# Shaping a nanobody against the strand face of ApaG

ApaG is a small bacterial protein built mostly from β-strands. The site considered here spans several of those strands and their neighbouring loops, with a mix of aromatic, aliphatic, polar and charged side chains.

Target sequence: MYRAVTRQIEVTVEPNFVPEQSSADRSRYFWSYTIVITNSGEETVQLKTRHWIITDATGRQQEVKGEGVVGEQPTLAPGERFEYTSGVPLSTASGFMTGRYQMVSESGERFEIDVPTFSLDSPDNKRVLN

Starting nanobody (VHH): EVQLVESGGGVVQPGRSLRLSCAASGFIPEDYFSSWVRQAPGKGLEWIGDINRLGTKNYNPSLKSLVTISRDDSTNTLYLQMNSLRAEDTAIYYCAKVVFIGNKLKDLWGKGTLVTVSS

Co-folded model of the target and the binder:
């Protein structure tokens, strides 16, 4: 589990390799990731945009910018949390992702929060010592 | 319930080109892979290629010179361009998508469109 905190807003990420949607023969590797955003601050905030930087095993980077997450722009009152699962494809058996969310407070202030950098690992890239 | 619908199939002469389309019947918030797969008479499924959420394309090496996959993001329509069609390209052509709908990862498949290459 990966974790970052910005302005009392916690972001956790749990990535999982999805073998049934992956195929080395097709250069197709897929991960799901579950993100939990928890507002431990004193103001209501709303997630407005996301910005992802995705790096594959060759070092090639791709950016994704968009409004919301999974079709939503959640509003989080103090103490509230939002959980969602999304996915990321790579053409390599490993890589990593990082990003930020743009938030707006109830006062109208815009600010960014960090998504922790997280590894995208697969069994093809790991050795198991028994 | 979201369904995928292929169109553009039919009878074509050898050497001709054909473009297939795939559209969704409803909203898909997150579309991670969009694929073309075909099944010739008496054969198993043959993967043609896919385009992922990031726009990266991967093709079956044996078909790479004959096909092009594209996606129009404004209409959410997937295309398969096939050139120099041969009798062995006769098949039912399916589109498939890997999507999240709600909190579940789903494989969506179309009903297929028949392409018959015949002189």
């Amino acid at each position: 589990m990966y974790r970052a905190v910005t302005r009392q807003i916690e972001v956790t990420v749990e990535p999982n390799f999805v073998p049934e949607q992956s195929s080395a023969d097709r250069s197709r590797y897929f991960w799901s990731y579950t993100i939990v955003i928890t507002n431990s601050g004193e103001e209501t905030v709303q997630l407005k945009t996301r910005h992802w930087i995705i790096t594959d095993a060759t070092g090639r980077q791709q950016e994704v910018k968009g409004e919301g997450v999974v079709g939503e722009q959640p509003t989080l009152a103090p103490g509230e949390r939002f959980e969602y699962t999304s996915g990321v494809p790579l053409s390599t058996a490993s890589g990593f992702m990082t990003g930020r969310y743009q938030m707006v407070s109830e006062s109208g202030e815009r600010f960014e929060i960090d998504v922790p950098t997280f590894s995208l690992d697969s069994p093809d890239n790991k050795r198991v010592l028994n | 319930e979201v369904q995928l619908v292929e169109s553009g199939g039919g009878v074509v002469q050898p050497g001709r080109s054909l473009r297939l389309s795939c559209a969704a019947s409803g909203f898909i918030p997150e579309d991670y892979f969009s694929s073309w797969v075909r099944q010739a008479p008496g054969k198993g499924l043959e993967w043609i290629g896919d385009i992922n959420r990031l726009g990266t394309k991967n093709y079956n090496p044996s078909l790479k010179s004959l096909v092009t996959i594209s996606r129009d993001d404004s209409t959410n329509t997937l295309y398969l361009q096939m050139n120099s069609l041969r009798a062995e390209d006769t098949a039912i052509y399916y589109c498939a998508k890997v999507v999240f709908i709600g909190n579940k990862l789903k494989d969506l498949w179309g009903k297929g469109t028949l392409v018959t290459v015949s002189s």

All structures and changes in binding described here are computational predictions, and none was measured. Each variant was made from the current lead, the best design up to that point, and ranked against it. Residues are numbered sequentially along each chain, without an antibody numbering scheme.

## The CDR loops across the strands

The first variant, p.Pro29Phe + p.Asp107Thr, ranked far worse than the starting design. Binder Pro29 in CDR1 had made no lasting contact, while Asp107 in CDR3 had hydrogen-bonded to target Gln21. No reliable complex emerged, and neither mutation could be blamed alone.

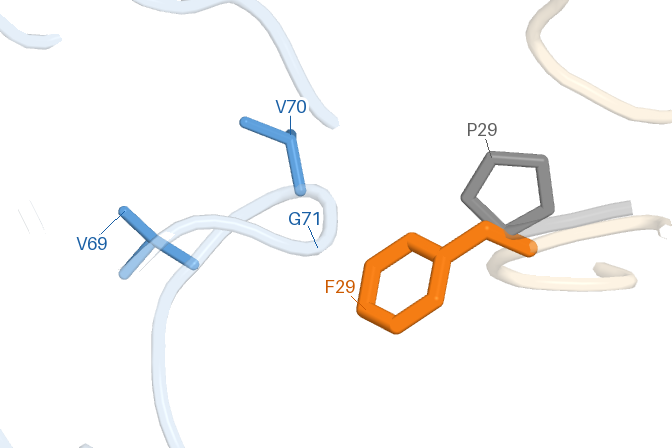
Binder p.Pro29Phe near target Val69, Val70 and Gly71, with the old side chain gray, the new one orange and target residues blue. Here and below, any dashes link polar atoms that lie close in one sampled model; only those that persist from model to model count as bonds in the text.

The pair p.Phe33Glu + p.Asn58Tyr also ranked far worse. In CDR1, Phe33 had rested against target Arg28, Phe30 and Pro89, whereas CDR2's Asn58 only grazed the surface. The variant could not be placed with confidence, perhaps because a charge replaced a well-packed ring.

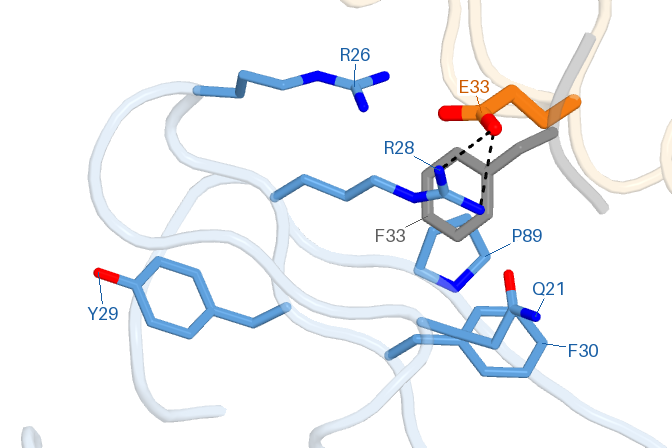
Binder p.Phe33Glu with target Arg28, Phe30, Pro89 and their neighbours.

On its own, p.Asn52Asp in CDR2 ranked worse. Both side chains lay against target Pro89, so the contacts did not explain the drop.

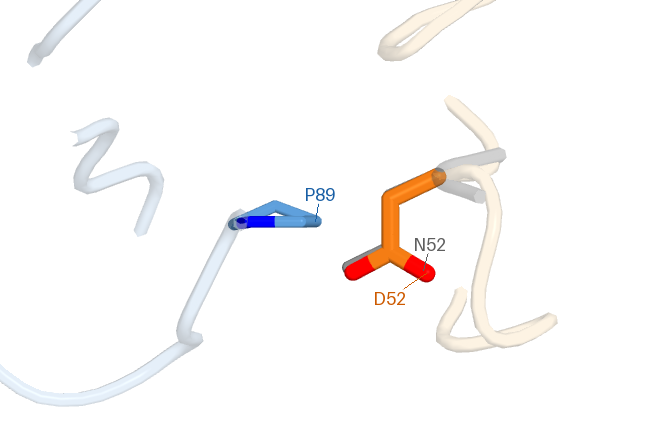
Binder p.Asn52Asp beside target Pro89.

With p.Tyr32Arg + p.Leu105Ile, the design ranked far worse. CDR1's Tyr32 had covered target Phe30 and Gly87, hydrogen-bonding to Ser86 and the Gly87 backbone. CDR3's Leu105 had also leaned on target Phe30. No dependable binding mode remained. Arginine is plausibly a poor substitute for a flat ring here, though isoleucine's different branching may have contributed.

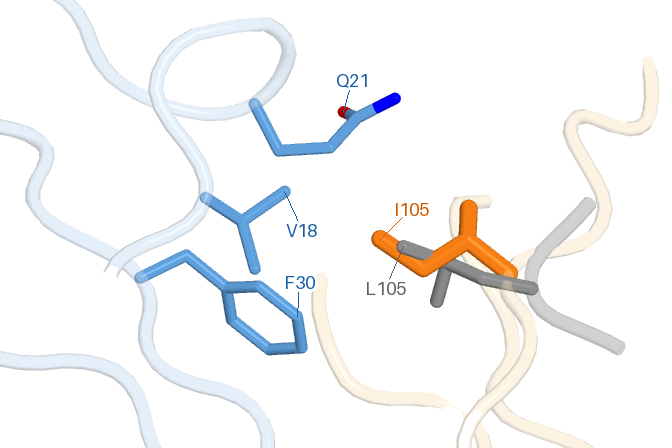
Binder p.Leu105Ile, overlaid on the earlier design's pose, with target Val18, Gln21 and Phe30.

Next, p.Leu54Asn + p.Phe100Leu ranked far worse. Binder Leu54 in CDR2 had nestled against target Ile54, Gln62 and Pro89, and CDR3's Phe100 against target Thr85 and Ser86. The variant's placement was uncertain, but losing hydrophobic surface in both loops was a likely cost.

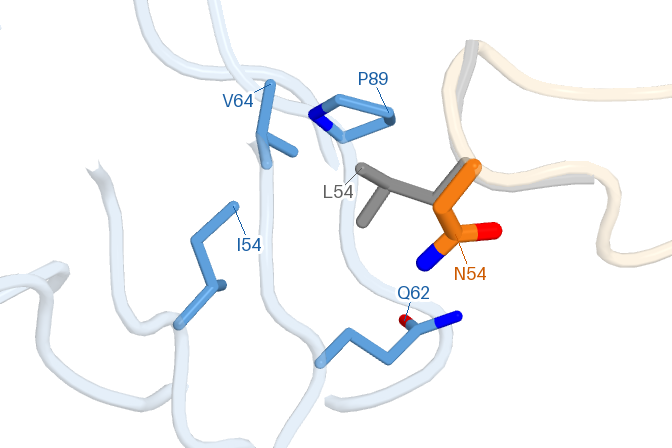
Binder p.Leu54Asn, overlaid on the earlier design's pose, with target Ile54, Gln62, Val64 and Pro89.

## Around target Gln21 and Pro89

The combination p.Asn52Asp + p.Asp107Glu ranked about level with the current lead and was not kept. Binder Asp52 still met target Pro89, while the longer Glu107 only brushed target Gln21. Since p.Asn52Asp alone had ranked worse, glutamate may have compensated, although the contacts did not show how.

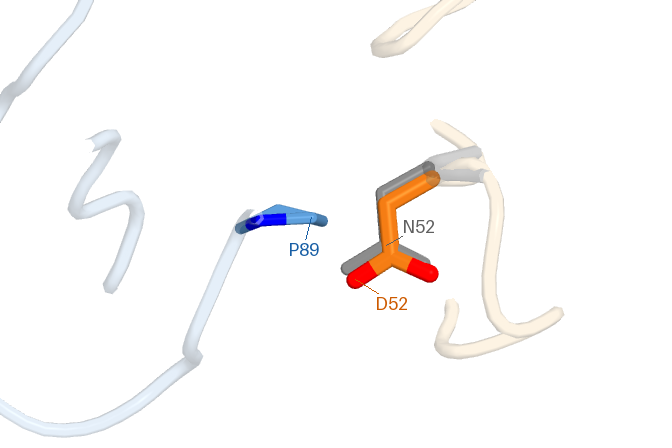
The binder's p.Asn52Asp mutation with target Pro89.

The single mutation p.Asp107Ser ranked far worse. It removed the carboxylate that had hydrogen-bonded to target Gln21 and left no convincing complex. Alongside the threonine and glutamate variants, this suggested that an acidic side chain mattered at binder position 107.

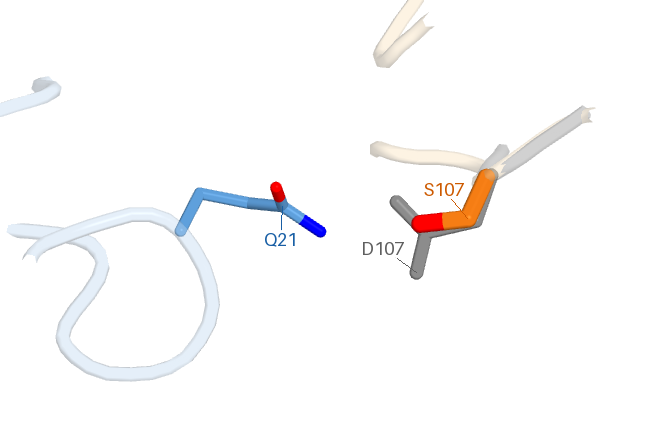
Binder p.Asp107Ser, overlaid on the earlier design's pose, with target Gln21.

The variant p.Phe33Glu + p.Thr56Ala ranked far worse. CDR2's Thr56 had only skimmed target Gln62 and Ser91, making the loss of binder Phe33's packing the likelier cause. As with the earlier glutamate at this position, the nanobody found no clear seat on the target.

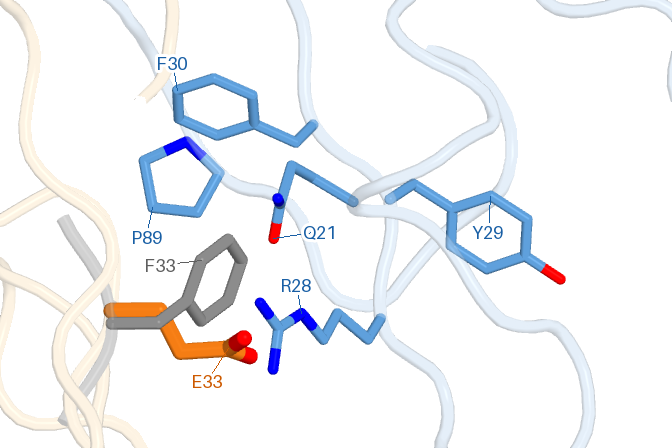
Binder p.Phe33Glu, overlaid on the earlier design's pose, near target Arg28, Phe30 and Pro89.

Tested alone, p.Phe33His ranked far worse too. Histidine kept an aromatic ring but gave no trustworthy complex. The patch formed by target Arg28, Phe30 and Pro89 apparently preferred the larger, less polar phenylalanine.

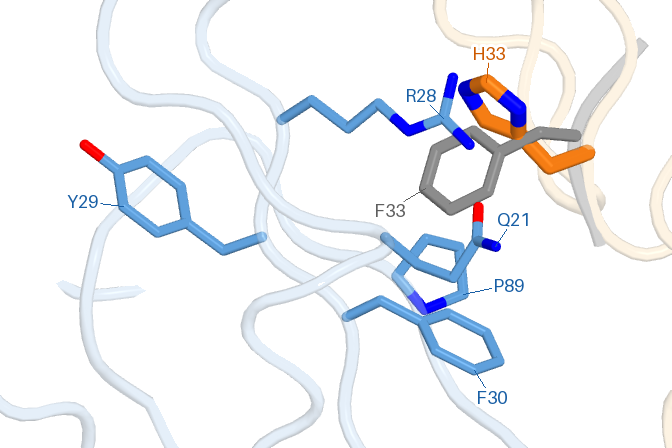
Binder p.Phe33His, overlaid on the earlier design's pose, near target Arg28, Phe30 and Pro89.

## Binder positions 56 and 98

In CDR2, p.Thr56Asp + p.Lys57Thr ranked better and became the current lead. Where threonine had made only glancing contact, binder Asp56 formed a salt bridge with target Arg60. Binder position 57 had no stable partner before or after. The bridge was the visible explanation, although removing lysine's positive charge near an arginine-rich surface could also have helped.

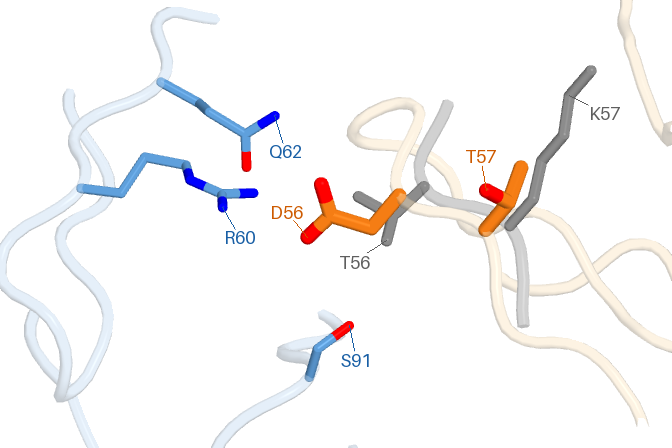
Binder p.Thr56Asp + p.Lys57Thr with target Arg60, Gln62 and Ser91.

The CDR3 mutation p.Val98Leu left the ranking essentially unchanged and was set aside. Leucine kept valine's contact with target Gln21 and also reached target Phe30, but the extra packing brought no clear predicted benefit.

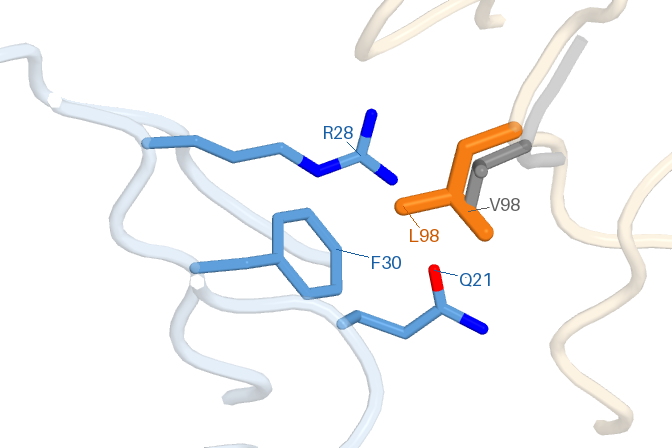
Binder p.Val98Leu with target Gln21, Arg28 and Phe30.

Then p.Asp56Thr + p.Val98Thr ranked far worse. It removed the charge paired with target Arg60 and put a polar hydroxyl where valine had met target Gln21. The binding mode became uncertain. Because the starting design had tolerated Thr56, the lost bridge might not have been the whole story.

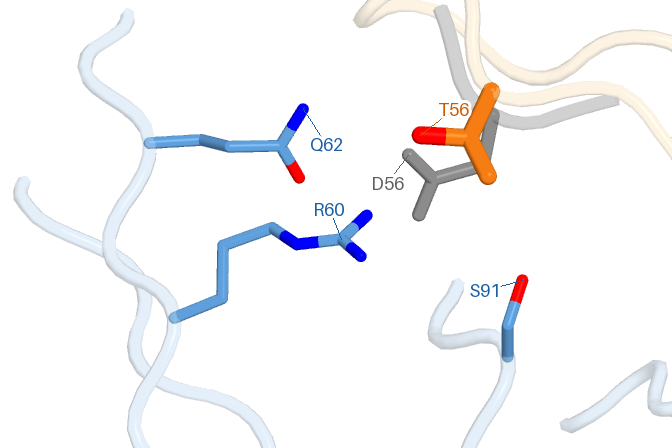
Binder p.Asp56Thr, overlaid on the earlier design's pose, with target Arg60, Gln62 and Ser91.

By itself, p.Asp56Gly ranked far worse. Glycine had no side chain to offer target Arg60, and no reliable complex was predicted. This supported a role for the salt bridge, though added flexibility in CDR2 may also have hurt.

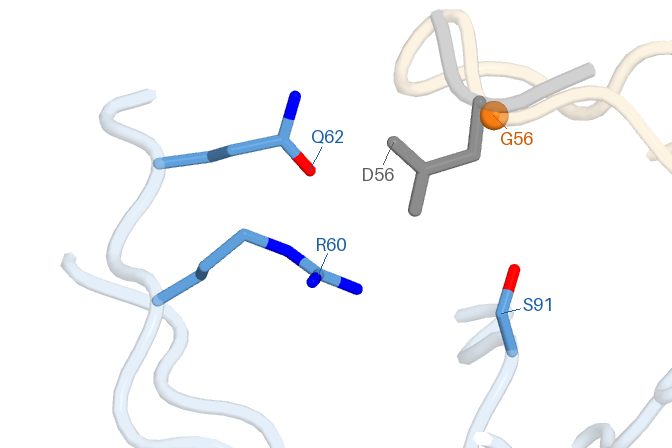
Binder p.Asp56Gly with target Arg60, Gln62 and Ser91.

## CDR2 beside target Arg50 and Arg28

The mutation p.Arg53Leu ranked better and was carried forward. Binder Arg53 had sat close to target Arg50, bringing like charges together, whereas leucine settled against target Pro89. Relief of repulsion and new hydrophobic packing probably both contributed.

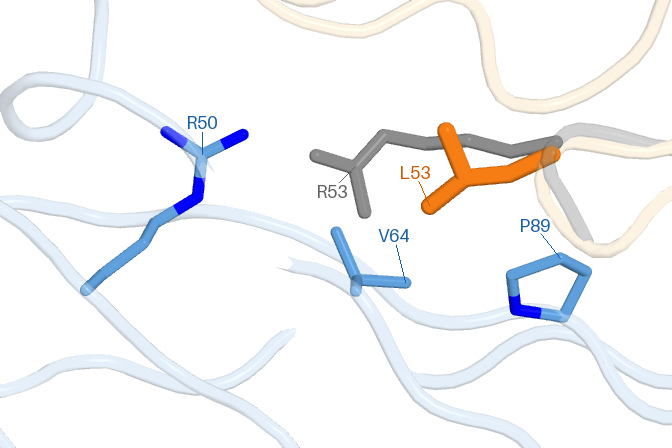
Binder p.Arg53Leu with target Arg50, Val64 and Pro89.

Nearby, p.Asp50Ser ranked worse. Binder Asp50 had formed a salt bridge with target Arg28, and the short, neutral serine made no persistent contact. That arginine seemed to favor an acidic partner.

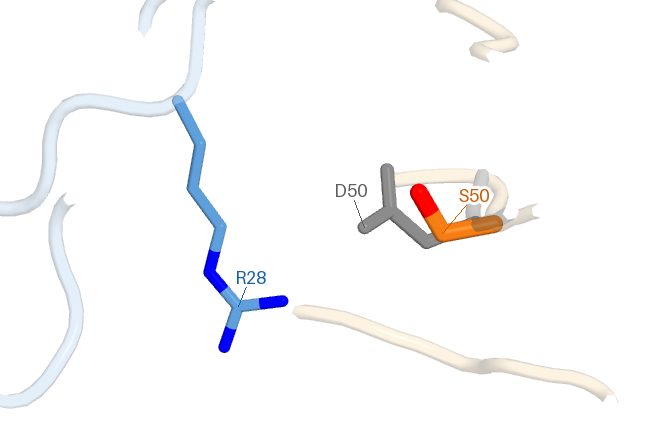
Binder p.Asp50Ser with target Arg28.

## Around target Phe30

Together, p.Val98Leu + p.Leu105Asn ranked better, and both entered the current lead. Binder Leu98 again reached target Gln21 and Phe30, while Asn105 exchanged leucine's packing on Phe30 for a hydrogen bond to Gln21. Binder Phe100 also gained contact with target Phe30. Since p.Val98Leu had been neutral in an earlier lead, the gain probably came from Asn105 or from the combination, with Leu98 covering the ring that position 105 had left.

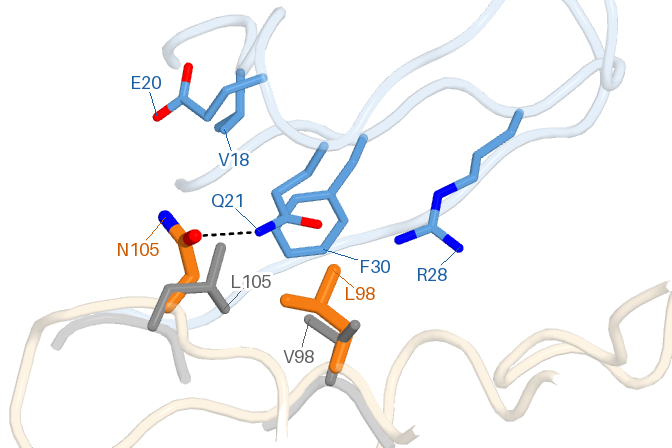
Binder p.Val98Leu + p.Leu105Asn with target Gln21, Phe30 and their neighbours.

The variant p.Phe100Leu ranked worse. The binder's phenylalanine had spanned target Phe30, Thr85 and Ser86, but leucine touched target Val70 instead. Hydrogen bonds from binder Glu30 to target Ser86 and from binder Asn105 to target Gln21 disappeared. Asn105 moved against target Phe30 and binder Ser35 hydrogen-bonded to target Arg28, apparently without making up for the missing ring.

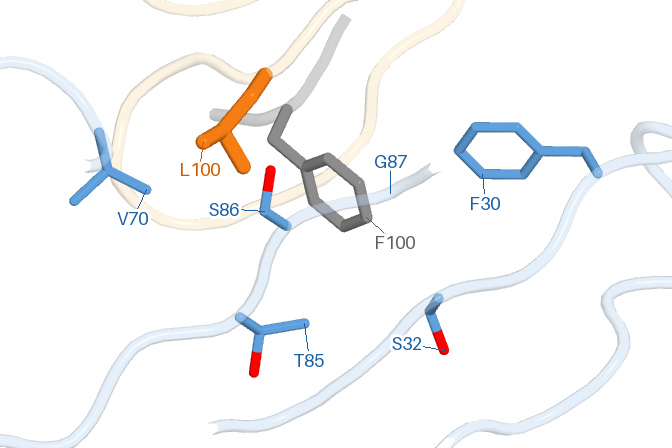
Binder p.Phe100Leu near target Phe30, Val70, Thr85 and Ser86.

The pair p.Tyr32Gln + p.Asp107Ser ranked far worse. Binder Gln32 kept tyrosine's contacts with target Phe30 and Gly87 but lost the hydrogen bond to Ser86, and binder Glu30 lost its salt bridge with target Arg50. New contacts joined binder Ser35 to target Arg28 and binder Phe100 to target Gly87. Binder Ser107 still hydrogen-bonded to target Gln21, yet that mutation had ranked far worse alone, so the decline could not be assigned to glutamine.

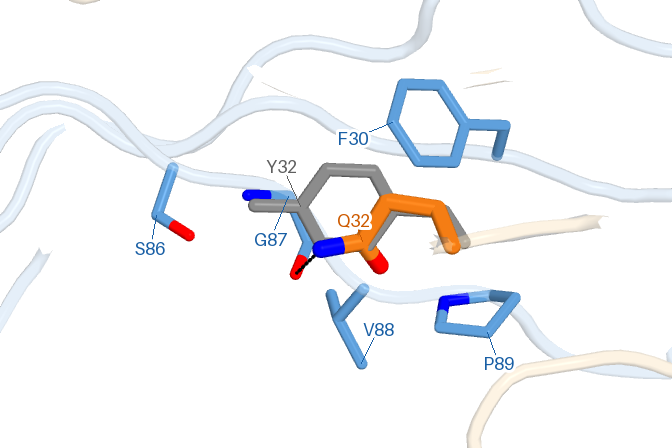
Binder p.Tyr32Gln near target Phe30, Ser86 and Gly87.

## The whole interface

The best design carried p.Arg53Leu + p.Thr56Asp + p.Lys57Thr + p.Val98Leu + p.Leu105Asn. It ranked far better than the start, and its interface was predicted with confidence.

Final sequence: EVQLVESGGGVVQPGRSLRLSCAASGFIPEDYFSSWVRQAPGKGLEWIGDINLLGDTNYNPSLKSLVTISRDDSTNTLYLQMNSLRAEDTAIYYCAKLVFIGNKNKDLWGKGTLVTVSS

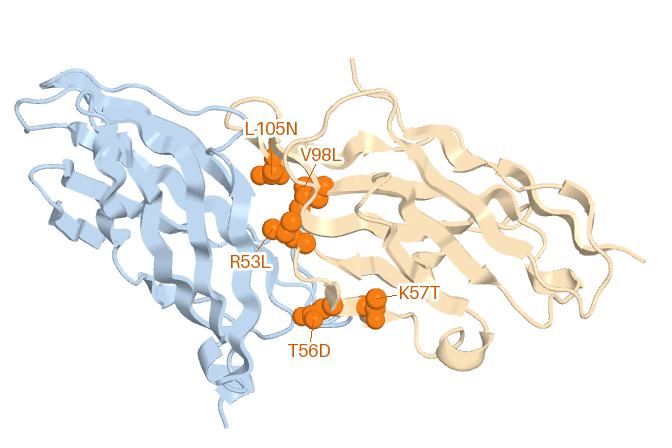
The final complex, with the target pale blue, the binder pale orange and side chains that differ from the start as orange spheres.

The predictions favored an aromatic centre, with binder Tyr32, Phe33 and Phe100 covering target Phe30 and the strand from Thr85 to Pro89. Single mutations supported phenylalanine at positions 33 and 100, while the case for Tyr32 rested on its contacts and on paired mutations. Beside them, hydrophobic side chains suited CDR2, with Leu53 on target Pro89 and Leu54 on target Ile54 and Gln62.

Around that centre, the favored design matched acids to the target's arginines: binder Asp50 to Arg28, binder Asp56 to Arg60 and the untested binder Glu30 to Arg50. Near target Gln21, the predictions preferred an acid at binder position 107, along with Leu98 and Asn105 as a pair. They argued against smaller or more polar replacements for the central rings, removing the acids at binder positions 50, 56 and 107, introducing Asp52 on its own, and placing a positive charge beside target Arg50.